The target is a DUF4920 domain-containing protein from Verrucomicrobiota.

Target sequence: MRITLLLPLCLFLVTGCHHAPRNVLGKPPRGPQYSILSIKAGTTPPQVCLRGVMIEKCPVAGCWFRLRDSTGVIKVDTKAAGFVVVNVPVQQTLTVAGKVALDGDDVVIQASGIRY

Starting nanobody, numbered sequentially along the chain: QVQLVESGGGVVQPGRSLRLSCAASGSISRLYVMGWYRQAPGKQRELVASINNRYGTTNYADSVKGRFTISRDNSKNTMYLQMNSLKPEDTAVYYCYAVFATKPKSGISPLEYYWGQGTQVTVSS

The predicted pose of the binder on its target:
């Protein structure tokens, strides 16, 4: 994916005009999407995108949430990316980008960003 | 550093069996998952089977369920794929892969993915 980011003229052309997405936290997700099942099976690249429904989130600070797709449920940690999901409602469909990791014995996503 | 070496590929007639092996060497501590992908000419690489070392669970592509069995010999760090009732559509290059947890700093451990060079399986009359 080629990105022409540093355009000083606010040009809205096909060259990747940088308008701020209204529903993005952290780094905007991009790339191919993978199922939660394939991520947990260890069959994806280490950096992934995935899409699903937020079914649960940390009640205290919103520094993690659980995402469900048609194949399963996975925990998404947002602490390393420096954002929280306090203003993202449960049952919201969203796209997550991040790295596949382990939290103890559980497969998790260390998010870099979300789009909802 | 981890190295993966596949063996056991070949040419067989439909209905016959093959057993693939994948030996892992190098720094093999904290192995999390091993498995097999395959890629037929002109197609995307697809998961065939995987085995999770932590939970002991196995996963199979629908196209191979009931015909293929993945297993692991932990004493040798070797994984096997028993392929029974082979069909022409099983013809592909088969890639061993392994997933390791890197050394944790605190809490979350990133994963590293390693791939073998592939072994050809051809099922034809």
């Amino acid at each position: 994916m080629r990105i022409t980011l540093l355009l000083p003229l606010c040009l809205f052309l096909v060259t990747g005009c940088h308008h701020a997405p209204r529903n993005v936290l952290g780094k905007p997700p991009r790339g191919p999407q993978y199922s939660i099942l394939s991520i947990k099976a260890g069959t994806t690249p280490p950096q992934v995108c995935l899409r699903g429904v937020m079914i649960e989130k940390c009640p205290v600070a919103g520094c993690w949430f659980r995402l469900r797709d048609s194949t399963g449920v996975i925990k998404v940690d947002t602490k390393a990316a420096g954002f929280v999901v306090v203003n993202v409602p449960v049952q919201q469909t969203l796209t997550v980008a991040g790295k596949v990791a382990l939290d103890g014995d559980d497969v998790v996503i260390q998010a870099s960003g979300i789009r909802y | 550093q981890v190295q993966l070496v596949e063996s056991g590929g070949g040419v067989v007639q439909p209905g016959r069996s093959l057993r693939l092996s994948c030996a892992a060497s190098g720094s093999i501590s904290r192995l999390y998952v091993m498995g097999w992908y395959r890629q037929a000419p002109g197609k995307q690489r697809e998961l065939v089977a995987s085995i999770n070392n932590r939970y002991g669970t196995t996963n199979y592509a629908d196209s191979v369920k009931g015909r293929f069995t993945i297993s692991r010999d932990n004493s040798k760090n070797t994984m096997y794929l028993q392929m029974n009732s082979l069909k022409p559509e099983d013809t592909a290059v088969y890639y061993c892969y392994a997933v390791f947890a890197t050394k944790p700093k605190s809490g979350i451990s990133p994963l590293e993915y390693y791939w073998g060079q592939g072994t050809q399986v051809t099922v034809s009359s």

All structures here are computed, and every effect on binding comes from a calculation on the modelled interface, not from an experiment.

## Variant 1: R54M

R54M, in the nanobody's CDR2, is predicted to strengthen binding. Arg54 forms a salt bridge with target Asp105, whereas methionine packs against both Asp105 and Leu102. Elsewhere, binder Arg30 takes over the pairing with Asp105, and binder Asn52 gains a hydrogen bond to the backbone of target Lys40. The likely benefit is added nonpolar contact while the aspartate still has a partner. This variant becomes the working design.

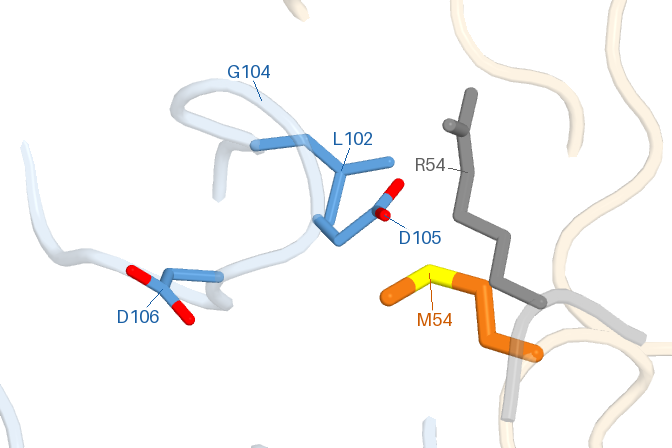
R54M beside target Leu102, Gly104, Asp105 and Asp106, with the old side chain in gray, the new one in orange and the target's residues in blue. Only one of the repeated predictions is pictured each time, with dashes for its possible hydrogen bonds; the text counts only contacts that most of the models share.

## Variant 2: S109R

With S109R in CDR3, predicted affinity falls. Arginine keeps the main-chain hydrogen bond that Ser109 makes to target Leu102 and adds a bond to the backbone of target Gly104. However, binder Arg30 loses its own bond to Gly104, and binder Tyr37 loses its bond to the backbone of target Thr43. A bulky side chain here may shift how the nanobody sits. Ser109 stays.

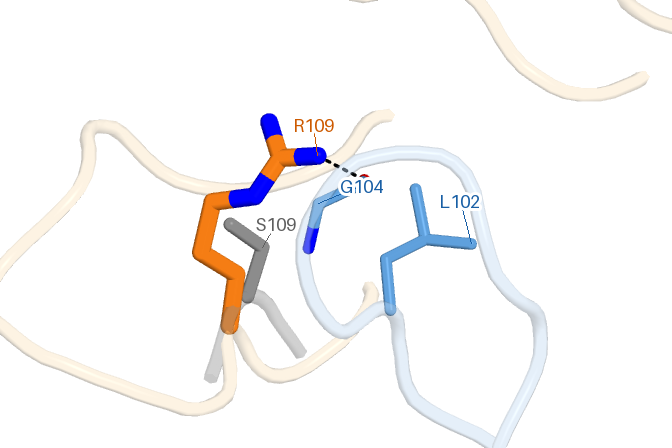
S109R with target Leu102 and Gly104.

## Variant 3: R30N

The CDR1 change R30N is expected to reduce affinity. Arg30 holds a target loop through a salt bridge to Asp105 and a hydrogen bond to the Gly104 backbone. Asparagine makes no consistent contact with the target, probably because it has neither the reach nor the positive charge. The working design keeps Arg30.

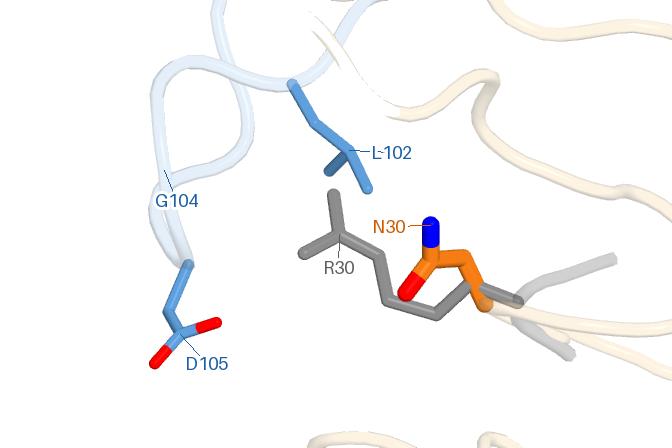
R30N with target Leu102, Gly104 and Asp105.

## Variant 4: I108T

I108T, in CDR3, underperforms in silico. Binder Ile108 lies against Asp77, Asp103 and Gln110 on the target's strands, and threonine touches only Gln110. Although these neighbors are polar, the position seems to benefit from a nonpolar side chain large enough to cover them. The change is dropped.

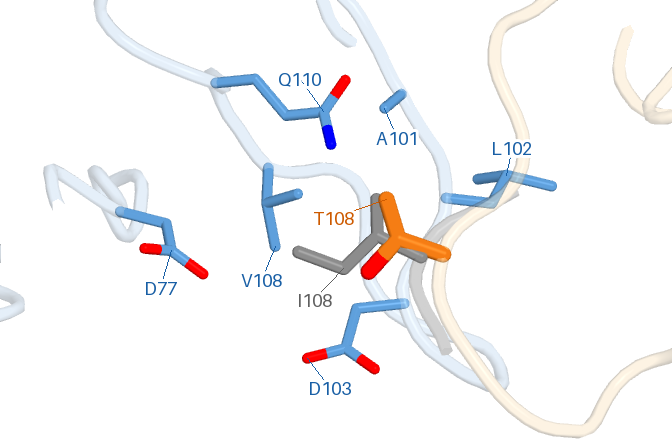
I108T among target Asp77, Leu102, Asp103, Val108 and Gln110.

## Variant 5: Y113L

Y113L, toward the end of CDR3, is predicted to destabilize the complex. Tyr113 packs against target Pro46 and hydrogen bonds to the backbone of target Thr44. With leucine, the model cannot place the nanobody reliably, so there are no new contacts to compare. A flat aromatic ring often stacks well on proline, which may be what leucine lacks. Tyr113 is retained.

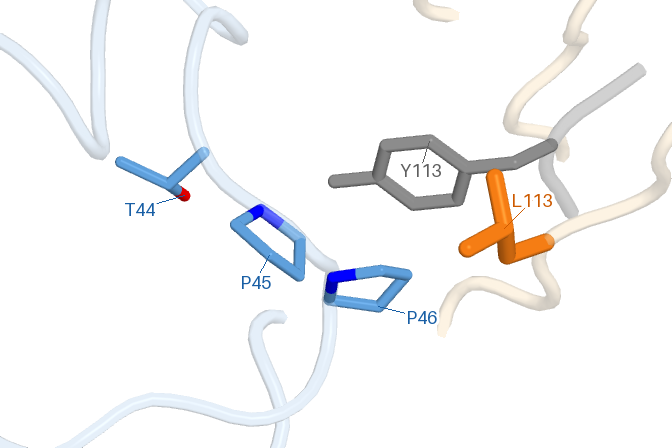
Y113L next to target Thr44, Pro45 and Pro46.

## Variant 6: I108K

Predicted affinity drops with I108K in CDR3. Lysine keeps isoleucine's contacts with target Asp77, Asp103 and Gln110, also touches target Leu102 and Val108, and forms a salt bridge with Asp77. These contacts do not explain the result. One possibility is that partly burying a flexible, charged side chain costs more than the salt bridge returns. Ile108 remains in the working design.

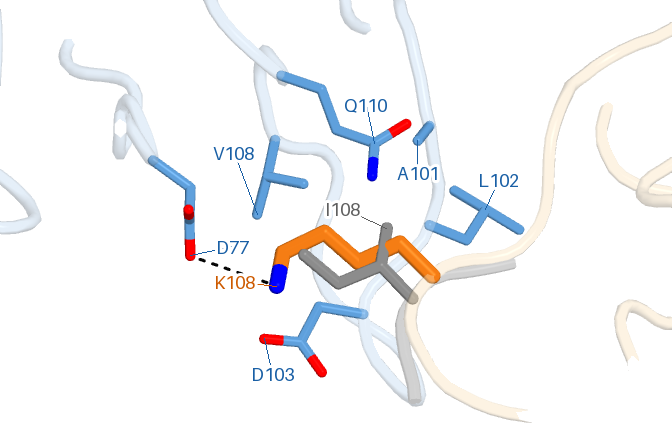
I108K among target Asp77, Leu102, Asp103, Val108 and Gln110.

## Variant 7: V33N

In CDR1, V33N is predicted to weaken binding. Val33 only grazes target Ala41 and Gly42, while asparagine hydrogen bonds to the Ala41 backbone. Other contacts disappear, though: binder Arg30 no longer pairs with target Asp105, binder Asn52 releases the backbone of target Lys40, and binder Met54 leaves target Leu102. Valine's shape may let the surrounding loops settle against the target. The change is not carried forward.

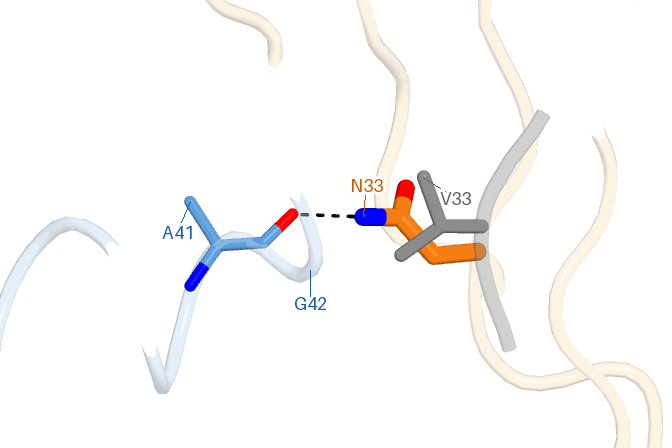
V33N facing target Ala41 and Gly42.

## Variant 8: Y32P

Y32P, also in CDR1, is expected to reduce affinity sharply. Tyr32 packs against target Leu102 and Val107 and hydrogen bonds to the backbone of target Lys40. The proline variant yields no dependable binding geometry. Proline removes the aromatic ring from a hydrophobic patch and restricts the loop's backbone, and either could account for the loss. The working design is unchanged.

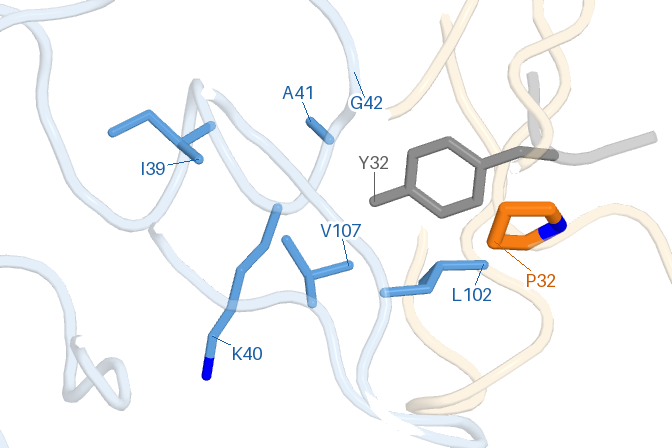
Y32P with target Ile39 through Gly42, Leu102 and Val107.

## Variant 9: L111N

The CDR3 change L111N underperforms by a wide margin in silico. Leu111 rests on a nonpolar stretch of target strand made of Val100, Ala101 and Leu102. With asparagine, the modelled placement of the nanobody becomes uncertain. A polar amide is a poor match for such a surface, so the leucine is probably a hydrophobic anchor. It stays.

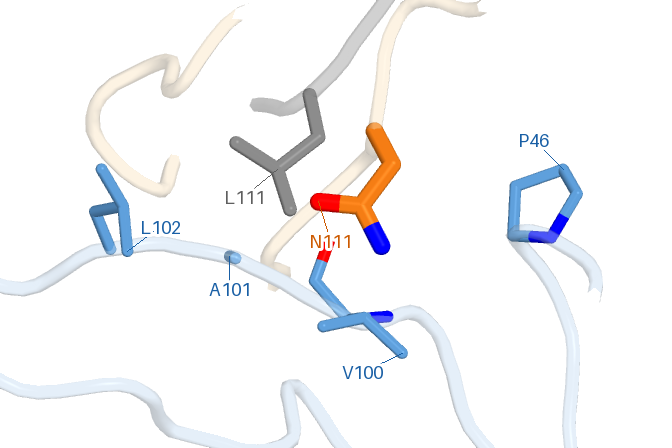
L111N, laid onto the earlier design's pose, with target Pro46, Val100, Ala101 and Leu102.

## Variant 10: A101Q

A101Q, in the nanobody's CDR3, is predicted to destabilize the complex. Binder Ala101 makes only slight contact with target Leu102, and the glutamine variant gives no arrangement firm enough to read contacts from. A light contact need not mean spare room, and a longer, polar side chain may fit badly beside the leucine. The alanine is kept.

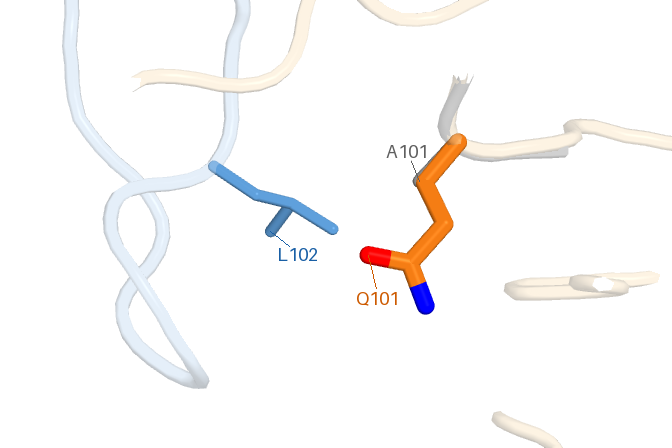
A101Q near target Leu102.

## Variant 11: S109K

S109K in CDR3 lowers predicted affinity. Lysine preserves serine's main-chain hydrogen bond to target Leu102, and binder Leu111 gains a similar bond to target Val100. In the framework, however, binder Tyr37 loses its hydrogen bond to target Thr43 and binder Leu47 no longer packs against that residue. As with arginine, a long side chain appears to disturb contacts elsewhere. Ser109 stays.

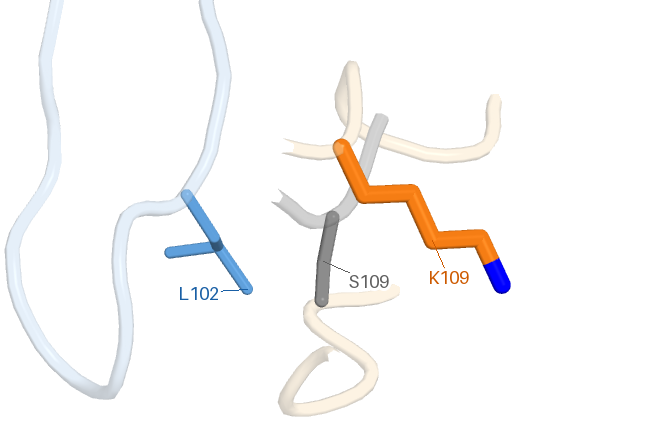
S109K alongside target Leu102.

## Variant 12: S109A

S109A leaves predicted affinity essentially unchanged. Alanine makes the same backbone hydrogen bond to target Leu102 as serine. This suggests that the hydroxyl adds little and that this CDR3 position works through its main chain, given a small side chain. With no clear gain, the working design keeps serine.

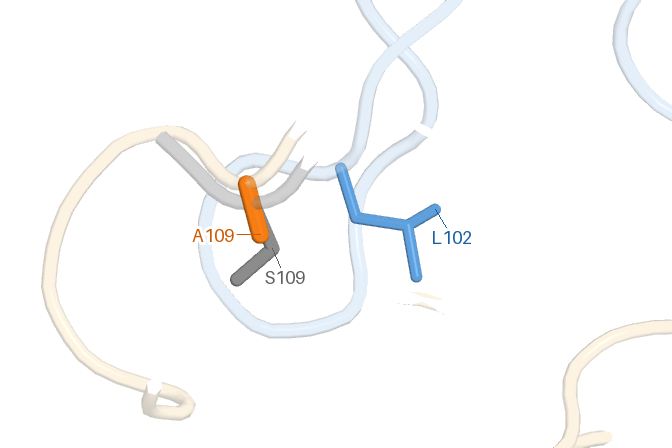
S109A alongside target Leu102.

## Variant 13: G107R

G107R, in CDR3, is expected to enhance affinity. Binder Gly107 hardly reaches target Asp103, whereas arginine packs against it and forms a salt bridge. The new charge also sits close to target Lys75, a potential repulsion that the pairing with Asp103 apparently outweighs. The variant becomes the working design, which now carries R54M and G107R.

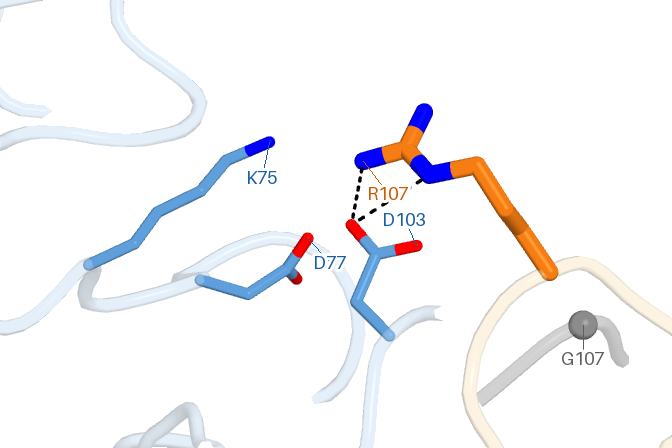
G107R with target Lys75, Asp77 and Asp103.

## Variant 14: Y32F

The CDR1 change Y32F outperforms the working design in silico. Phenylalanine gives up tyrosine's hydrogen bond to the backbone of target Lys40, keeps the packing against target Leu102 and Val107, and adds contact with target Gly42. Taken with the proline result, this points to the ring as the useful part. Without a hydroxyl to accommodate, it may sit more comfortably on the nonpolar patch. Y32F joins the working design.

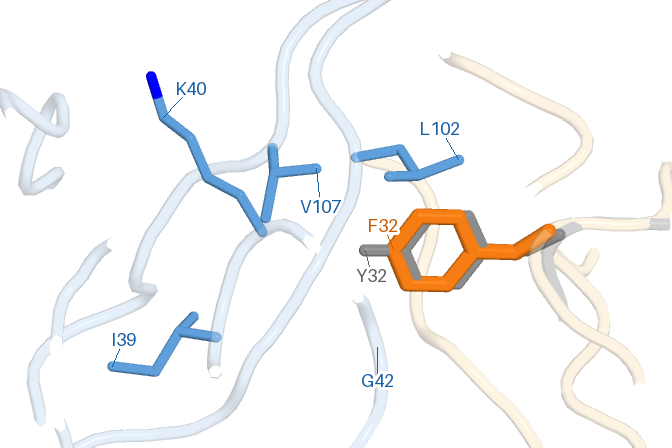
Y32F with target Ile39, Lys40, Gly42, Leu102 and Val107.

## Variant 15: S109L

S109L, in CDR3, is predicted to weaken binding. The backbone bond to target Leu102 persists, and binder Tyr113 picks up contact with target Pro45. But binder Tyr37 and Tyr97 lose their hydrogen bonds to the backbones of target Thr43 and Gly42, and binder Ala101 comes away from Leu102. Since uncharged leucine breaks the Tyr37 bond just as arginine and lysine do, size is a likelier cause than charge. Serine is retained.

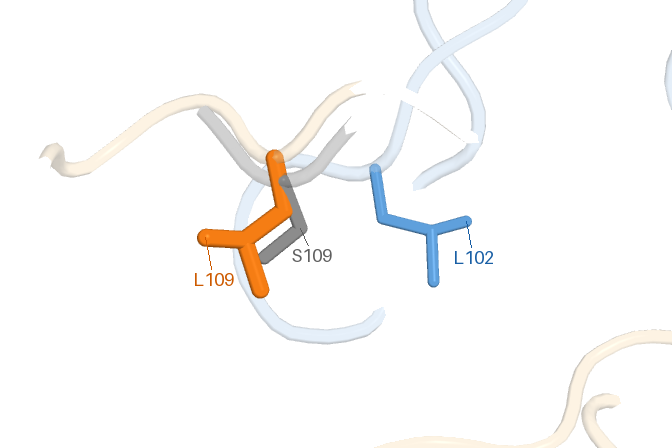
S109L alongside target Leu102.

## Variant 16: V33I

Predicted affinity falls steeply with V33I in CDR1. Val33 packs against target Gly42, and isoleucine touches Ala41 as well. Binder Tyr55 gains a hydrogen bond to the backbone of target Asp105, but binder Phe32 loses contact with Gly42, and binder Asn52 loses its bonds to the backbones of target Lys40 and Ala41. Asparagine at position 33 also disrupts Asn52, suggesting a tight spot where even an extra methylene group displaces neighbors. Val33 stays.

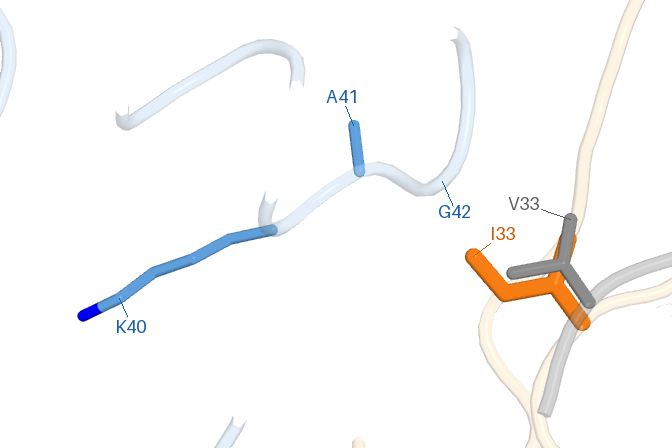
V33I facing target Lys40, Ala41 and Gly42.

## Variant 17: Y113G

Y113G in CDR3 is expected to reduce affinity. Tyr113 packs against target Pro46, which glycine scarcely touches. Binder Tyr37 and Tyr97 lose their bonds to target Thr43 and Gly42, and binder Met54 moves from target Asp106 to Val107. New contacts of binder Arg30 with target Leu102 and binder Pro110 with target Lys99 apparently do not compensate. Together with the leucine variant, this suggests that the tyrosine helps seat the nanobody on this target loop. The change is dropped.

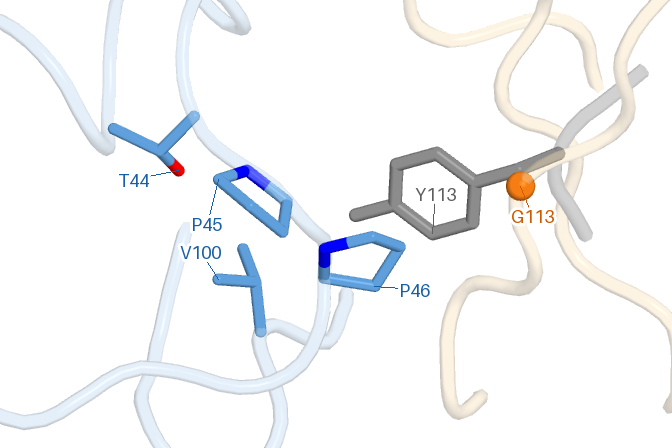
Y113G with target Thr44, Pro45, Pro46 and Val100.

## The resulting design

The best design overall is the one from variant 14, carrying R54M, G107R and Y32F. It far outperforms the starting nanobody in silico, and its interface is modelled with confidence.

Final sequence: QVQLVESGGGVVQPGRSLRLSCAASGSISRLFVMGWYRQAPGKQRELVASINNMYGTTNYADSVKGRFTISRDNSKNTMYLQMNSLKPEDTAVYYCYAVFATKPKSRISPLEYYWGQGTQVTVSS

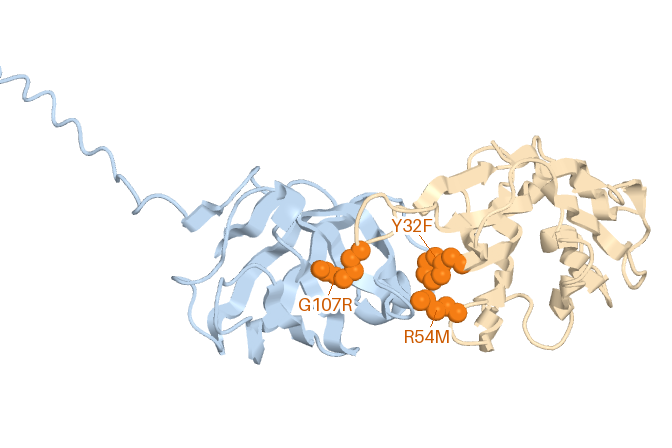
The whole final complex, with the target in pale blue, the nanobody in pale orange and the side chains that differ from the start as orange spheres.

## What the target wants from a binder

The predictions favor nonpolar cover for the target strands around Val100, Leu102 and Val107. On the binder, that means an aromatic ring at position 32, with phenylalanine preferred to tyrosine, leucine at 111 and methionine at 54. Isoleucine at 108 extends the packing toward target Asp77 and Gln110 and does better than threonine or lysine.

Positive charge is favored at particular sites: binder Arg30 pairs with target Asp105, and binder Arg107 with target Asp103. A salt bridge alone does not ensure higher predicted affinity, as arginine at 54 and lysine at 108 show.

The target's helix and loop from Lys40 to Pro46 form the other main contact area. Binder Asn52, Tyr97 and Tyr37 hydrogen bond to its backbone. These residues are not varied here, but loss of their bonds repeatedly accompanies weaker predicted binding. Tyrosine is favored at binder position 113, against target Pro46.

Elsewhere the predictions favor compact side chains on the binder: valine at 33, alanine at 101, and serine or alanine at 109, where the main chain bonds to target Leu102. They argue against added bulk at those positions, proline at 32, a polar replacement for Leu111, and any new contact that comes at the expense of the existing backbone hydrogen bonds.